# Side-chain requirements for a minibinder against an Opitutaceae gamma-glutamylcyclotransferase

The chosen site on this Opitutaceae gamma-glutamylcyclotransferase posed a problem of mixed chemistry. Its strands and loops placed nonpolar side chains, which are favourably buried, beside backbone groups and polar side chains, which are costly to bury without a partner. A helical binder of 72 residues had to accommodate both.

Target sequence: MPEPTGHMLHFAYGEDLPHAEFERVCPGAQWFGPAGLEGYQLVFNAAGRANVKAVEGATVWGALWMVPASSLPMLDAAMAEGYERCTRRIVSPAGPRIEAMLYLSTASTEAAPAAGLLDVLLGAAKENRLPAAYVNELKALGMTVKSRKDSR

Starting binder sequence: MEERREEAKAEAWAELEQQLASFPDLREELRGQLESDDELTEEERAEYLKVLDEFMDNFYERLIRRKEAIRR

All structures and binding outcomes described here were computed, and none was measured in an assay.

The starting binder laid two helices across the site. The first ran from target His7 and Gly28 past Leu9 to Ile98, while the second covered target Gln30, Phe32 and the loop from Pro93 to Pro96. In each trial, a script mutated the working design, the best binder found up to that point.

## Trial 1

Leu26His with Asp37Gln was predicted to bind far more loosely than the working design. Leu26, in the first helix, had packed against target Leu9 and Met66, and Asp37, in the connecting loop, had formed a salt bridge with target Arg89. No reliable pose emerged. Adding polarity to a nonpolar contact and removing a charge pair could each have been costly.

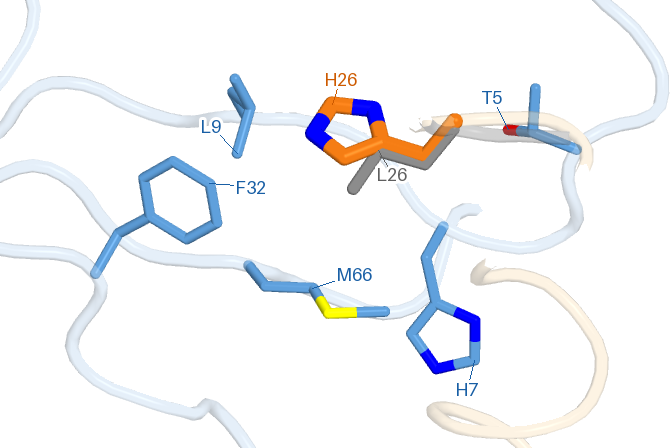
Leu26His overlaid on the earlier pose near target His7, Leu9, Phe32 and Met66, with the old side chain gray, the new one orange and target residues blue. Here and below, any dashes link polar atoms that lie close in one sampled model; some don't hold up in repeat predictions, and the text doesn't count them.

## Trial 2

Ser22Gly with Arg66Lys was a predicted improvement on the working design. Gly22 gave up the serine's hydrogen bond to target His7, while Lys66, in the second helix, preserved the arginine's bond to target Gln30. Binder Gln18 gained a backbone hydrogen bond to target His7 and packing against Pro68, although binder Glu15 and Gln19 lost some contacts. Removing the serine side chain may have let the first helix settle differently, but its effect was not isolated. Both mutations were carried forward.

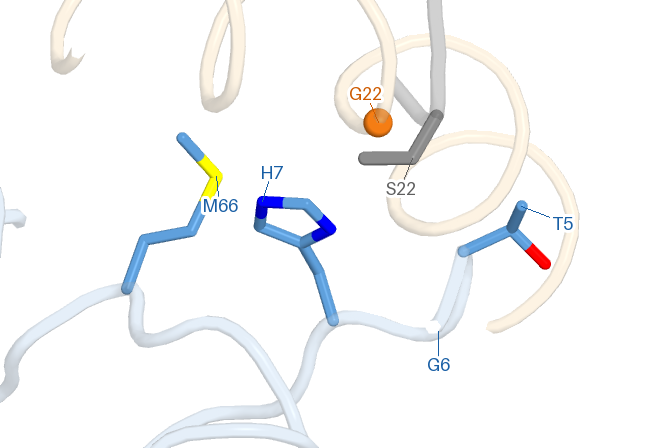
Ser22Gly beside target Thr5, Gly6, His7 and Met66.

## Trial 3

Introducing Gln18Arg and Arg62Trp was expected to lower binding sharply. Gln18 had lain against target His7 and Pro68, and Arg62, in the second helix, had hydrogen-bonded to the backbone of target Trp31 and Phe32. The variant could not be placed with confidence. Tryptophan lacks arginine's flexible reach and multiple donors, which may have mattered at this strand.

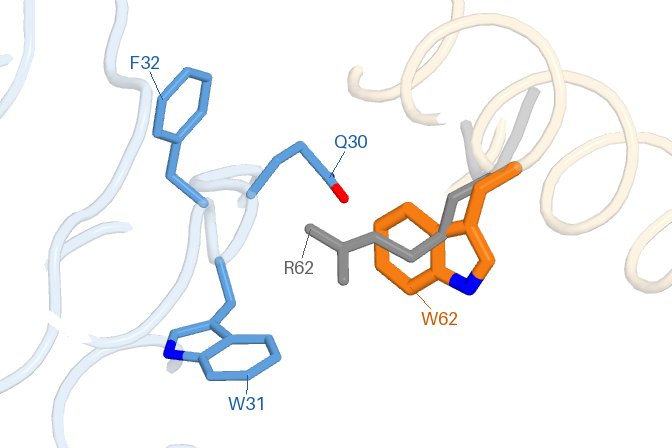
Arg62Trp overlaid on the earlier pose near target Gln30, Trp31 and Phe32.

## Trial 4

With Phe59Ile and Arg62Asn, the binder ranked far below the working design in predicted binding. Ile59 still met target Phe32 and touched Gln30, but lost the phenylalanine's contact with Met66. Asn62 only grazed target Gln30, and the bonds to the target backbone disappeared. Both replacements appeared too short to do their predecessors' work.

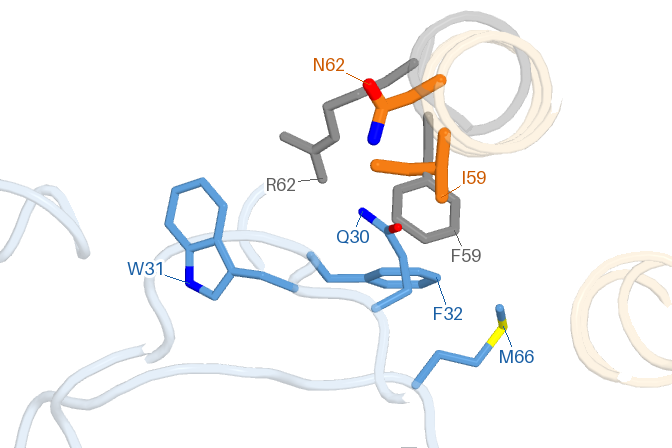
Phe59Ile and Arg62Asn beside target Gln30, Trp31, Phe32 and Met66.

## Trial 5

The binder with Gly22Tyr and Phe59Tyr was predicted to bind far less avidly than the working design. No dependable pose was found. A large ring at position 22 may have crowded target His7, while a hydroxyl at position 59 may have lacked a partner beside target Phe32 and Met66.

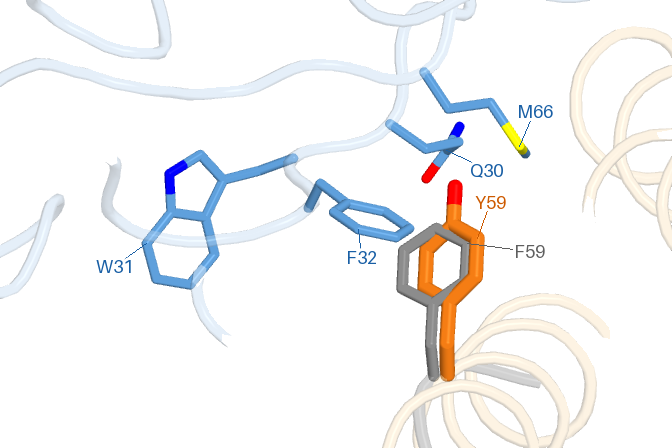
Phe59Tyr overlaid on the earlier pose near target Gln30, Phe32 and Met66.

## Trial 6

Leu16Tyr and Leu34Ala severely undermined the modelled interaction. These first-helix leucines had rested on target Gln30 and Pro96, respectively. The variant had no credible pose, so crowding by the tyrosine could not be distinguished from lost packing at the alanine.

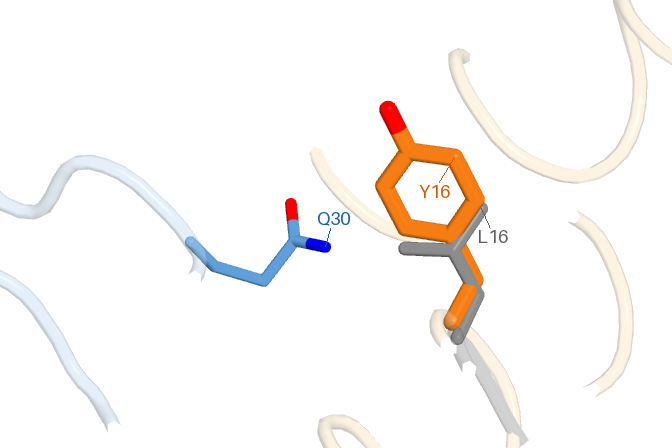
Leu16Tyr overlaid on the earlier pose near target Gln30.

## Trial 7

Glu15Tyr with Phe55Tyr was predicted to bind more tightly than the working design. Tyr15 packed on target Pro27 and Gly28, as the glutamate had, but offered this loop a broad, uncharged face. Tyr55, in the second helix, retained the ring's contacts with target Phe32, Pro93 and Ala94 and added a hydrogen bond to the Phe32 backbone. Binder Val51 also moved from target Ala94 to Pro96. Either tyrosine could have supplied the gain, and both joined the working design.

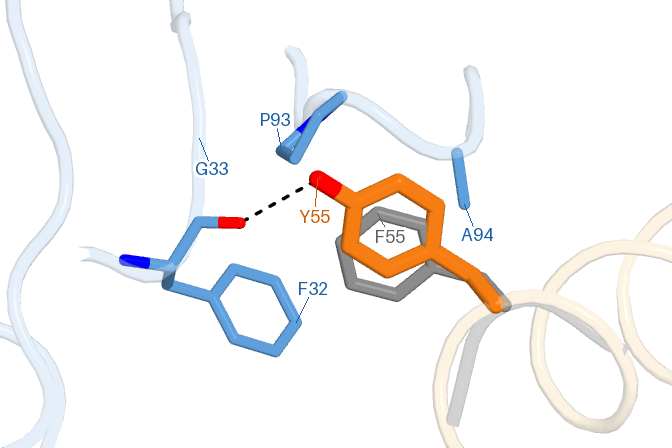
Phe55Tyr beside target Phe32, Gly33, Pro93 and Ala94.

## Trial 8

Leu30Phe with Arg72Gln was a large predicted regression from the working design. Phe30 extended the leucine's contacts with target Leu9 and Ile98 to Phe32 and Leu64, but the binder shifted, drawing its Tyr15 away from target Pro27 and Gly28. Terminal position 72 had no lasting contact in either form, so the ring's bulk was the likelier cause, though it was not tested alone.

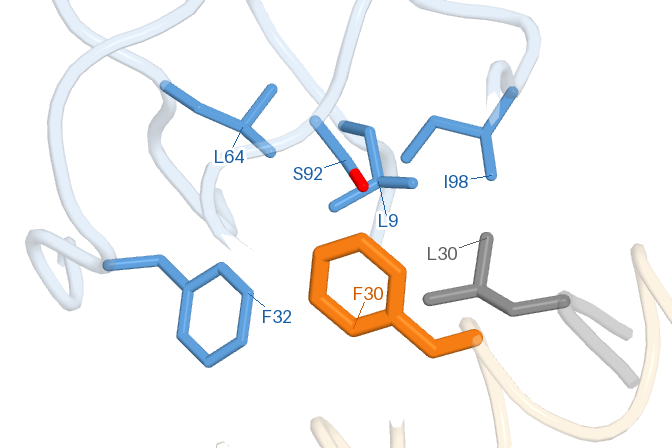
Leu30Phe among target Leu9, Phe32, Leu64 and Ile98.

## Trial 9

Introducing Gln33Thr and Leu34Arg was expected to weaken binding greatly. At the end of the first helix, Thr33 lost the glutamine's hydrogen bond to the backbone of target Glu99. Arg34 abandoned the leucine's place on target Pro96 for a salt bridge with Glu99, and the pose shifted. The new charge pair apparently could not compensate for the contacts surrendered.

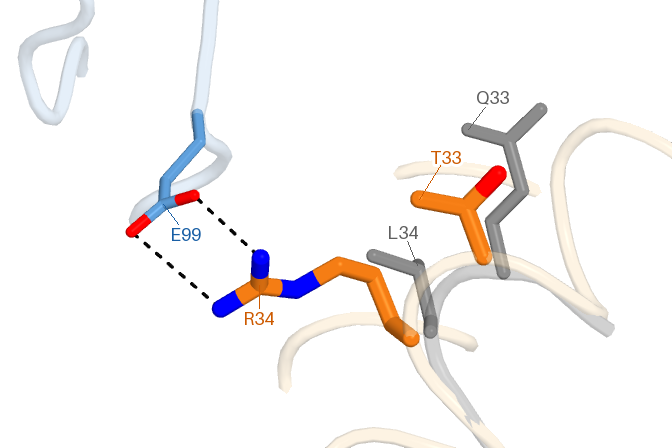
Leu34Arg and Gln33Thr near target Glu99, with the old binder overlaid on the new pose.

## Trial 10

With Tyr48Phe and Phe59Glu, the binder was computed to rank far beneath the working design. Phe48, in the second helix, kept the tyrosine's packing on target Pro96. Glu59, however, left the patch formed by target Gln30, Phe32 and Met66 and paired with Arg129 in an altered pose. A carboxylate was probably ill suited to that largely nonpolar surface.

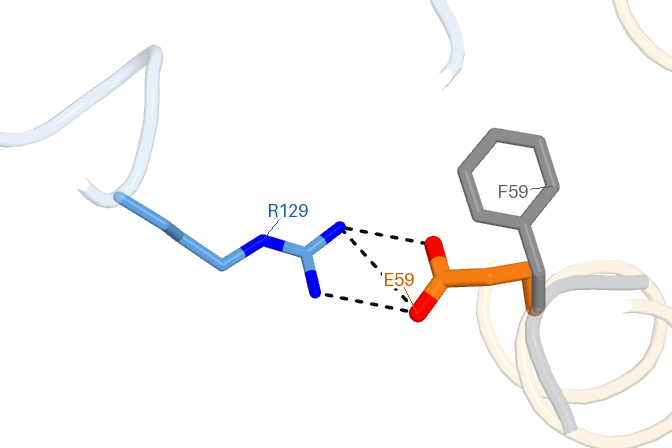
Phe59Glu near target Arg129, with the old binder overlaid on the new pose.

## Trial 11

The binder with Val51Phe and Lys66Thr was predicted to bind much less avidly than the working design. It adopted no trustworthy pose. Phenylalanine may have been too large for the valine's place against target Pro96, and threonine too short to maintain the lysine's bond to target Gln30.

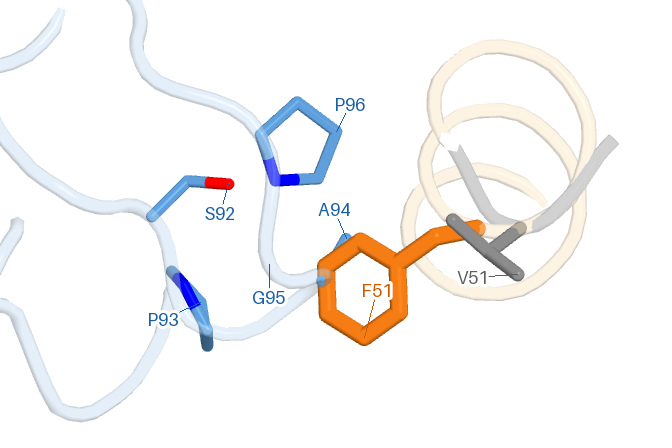
Val51Phe overlaid on the earlier pose near the target loop from Ser92 to Pro96.

## Trial 12

Leu26Phe and Lys66Val greatly weakened the computed interaction. Leu26 had fitted against target His7, Met8, Leu9 and Met66, whereas Phe26 exchanged the first two for Phe32 and Leu64 as the binder moved. Val66 could not hydrogen-bond to target Gln30. As in trial 8, an enlarged nonpolar side chain accompanied displacement, suggesting limited room beneath the first helix.

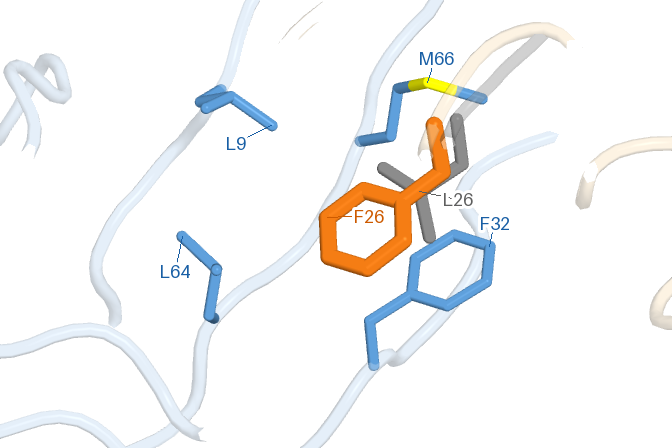
Leu26Phe among target Leu9, Phe32, Leu64 and Met66, with the old binder overlaid on the new pose.

## Trial 13

Asp25Thr with Tyr48Leu was expected to bind far more weakly than the working design. Asp25, in the first helix, had made no persistent contact, while Tyr48 had lain against target Pro96. Aromatic rings pack well on proline, so losing one may have mattered, but without a reliable pose the cause remained uncertain.

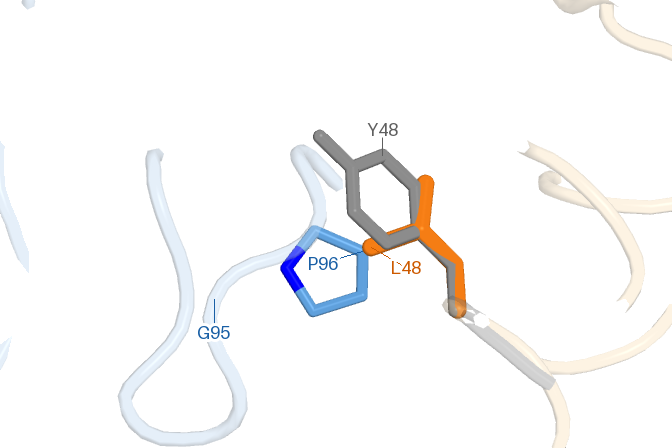
Tyr48Leu overlaid on the earlier pose near target Gly95 and Pro96.

## Trial 14

Gln19Ile with Leu30Ile brought essentially no predicted change from the working design. Ile19 forfeited hydrogen bonds to target His7 and the Gly28 and Met66 backbone, but extended its packing from Gln30 and Met66 to Val67 and Pro68. Binder Gln18 found new bonds to the backbone of target Ala69 and Ser70. Ile30 kept target Ile98 and lost Leu9. Gains and losses seemed to balance, and neither mutation was retained.

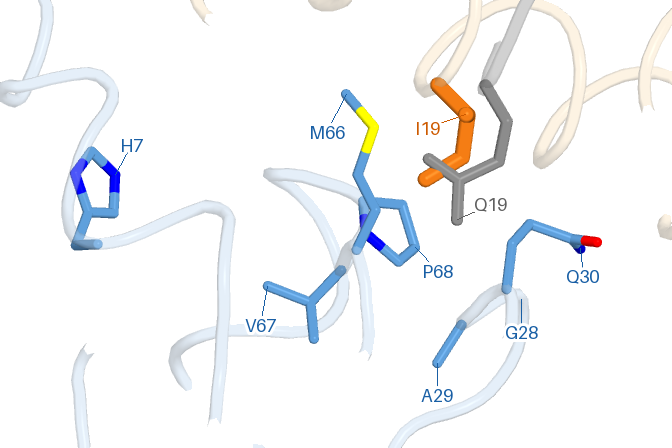
Gln19Ile among target His7, Gly28, Gln30, Met66, Val67 and Pro68.

## Trial 15

Introducing Leu26Ile and Leu63Glu was expected to reduce binding drastically. No convincing pose resulted. Isoleucine branches nearer the backbone than leucine and may have fitted poorly against target Leu9 and Met66. Glu63, meanwhile, put a charge where the second helix had packed against target Gln30.

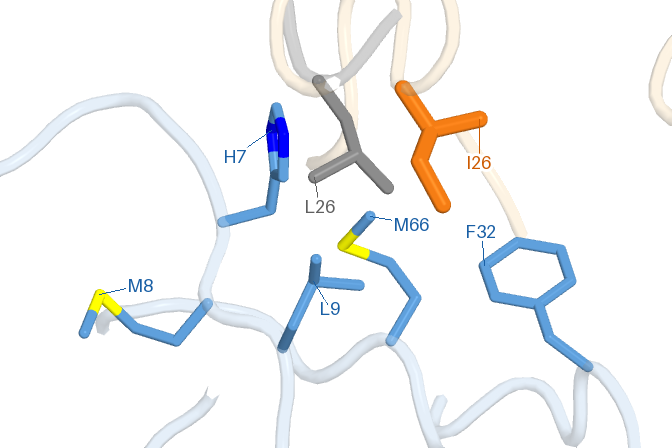
Leu26Ile beside target His7, Met8, Leu9, Phe32 and Met66.

## Trial 16

With Gly22Asn and Arg62Ile, the binder ranked far below the working design in modelled binding. Asn22, like the glycine, merely brushed the target around His7 and Met66. Ile62 lost steady contact altogether, and the pose shifted. Its inability to donate side-chain hydrogen bonds to the backbone of target Trp31 and Phe32 offered one plausible explanation.

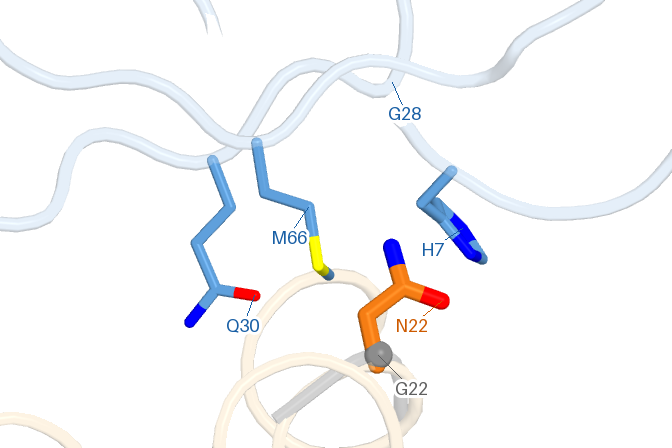
Gly22Asn near target His7, Gly28, Gln30 and Met66, with the old binder overlaid on the new pose.

## Trial 17

The binder with Gln18Lys and Gln33Val was predicted to bind far less avidly than the working design. Lys18 lost the contacts with target His7 and Pro68 and scarcely reached Ser70. Val33 packed on target Pro96 instead of bonding to the Glu99 backbone, and the salt bridge from binder Asp37 to target Arg89 also vanished. Polar anchoring thus appeared to suffer at both ends of the first helix.

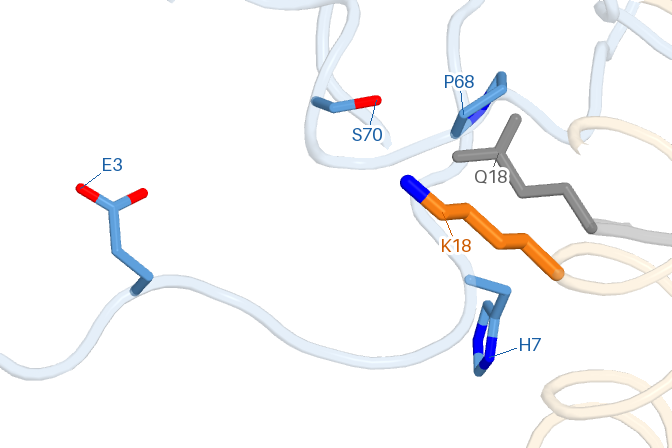
Gln18Lys near target Glu3, His7, Pro68 and Ser70.

## Trial 18

Tyr15Phe and Gln19Ile left the predicted strength of the interaction about the same. Phe15 kept target Pro27 and Gly28 and added Pro68, suggesting that the tyrosine hydroxyl was dispensable. Ile19 again traded hydrogen bonds for packing on target Val67 and Pro68, while binder Gln18 switched from target His7 to the backbone of Ala69 and Ser70. The working design was kept.

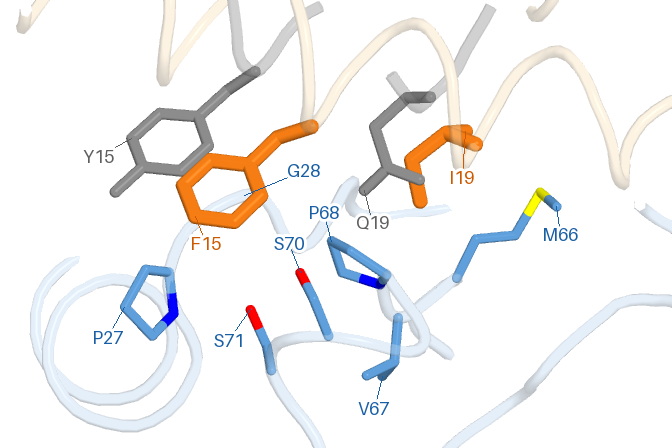
Gln19Ile and Tyr15Phe among target Pro27, Gly28, Met66, Val67 and Pro68.

## Trial 19

Gln18Ile with Phe59Asp was predicted to bind far more loosely than the working design. Ile18 kept none of the glutamine's contacts with target His7 and Pro68. Asp59 left target Gln30, Phe32 and Met66 for a salt bridge with Arg129 in a displaced pose. The resemblance to trial 10 suggested that an acid was a poor substitute for this ring.

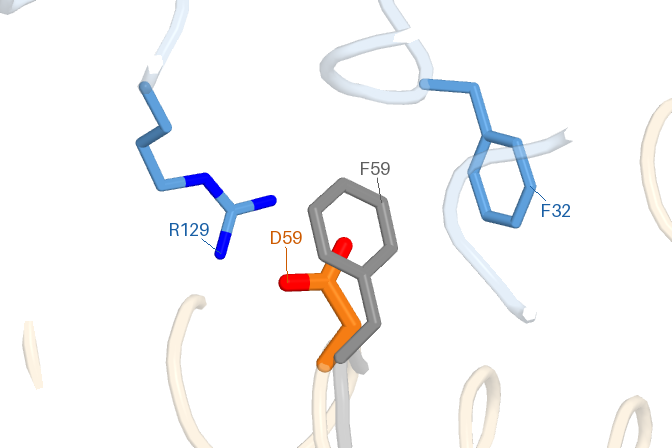
Phe59Asp near target Phe32 and Arg129, with the old binder overlaid on the new pose.

## The final design and the requirements of the site

The best design was that of trial 7, carrying Glu15Tyr, Ser22Gly, Phe55Tyr and Arg66Lys. Its predicted binding was far better than that of the starting binder, and its interface was modelled with confidence.

Final binder sequence: MEERREEAKAEAWAYLEQQLAGFPDLREELRGQLESDDELTEEERAEYLKVLDEYMDNFYERLIRKKEAIRR

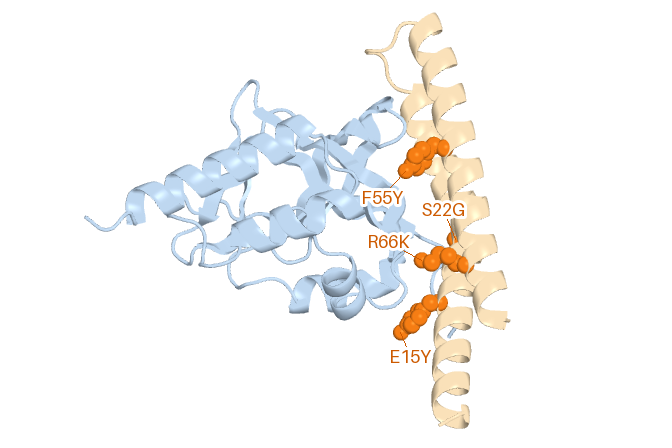
The final complex, with the target pale blue, the binder pale orange and side chains that differ from the start shown as orange spheres.

Because mutations came in pairs, the preferences of individual positions remained inferences. The predictions favoured a closely fitted nonpolar centre: binder Leu26 against target Leu9 and Met66, leucine or isoleucine at position 30 against target Ile98, and binder Phe59 against target Phe32 and Met66. Binder Leu34, Tyr48 and Val51 covered target Pro96. An aromatic ring at position 15 suited target Pro27 and Gly28, and binder Tyr55 combined packing with a bond to the target Phe32 backbone.

Around this centre, the predictions favoured polar side chains of sufficient reach: binder Gln18 beside target His7 and Pro68, Gln33 and Arg62 bonding to the target backbone, Lys66 at target Gln30, and Asp37 at target Arg89. Position 22 fared best as glycine, while position 19 accepted either glutamine or isoleucine.

The changes to avoid, on these predictions, were added bulk at binder positions 22, 26, 30 and 51, shorter side chains at 33 and 66, and the replacements tried for Gln18, Leu26, Phe59 and Arg62, however conservative. New salt bridges that came at the expense of nonpolar packing were consistently accompanied by a displaced binder and much weaker predicted binding.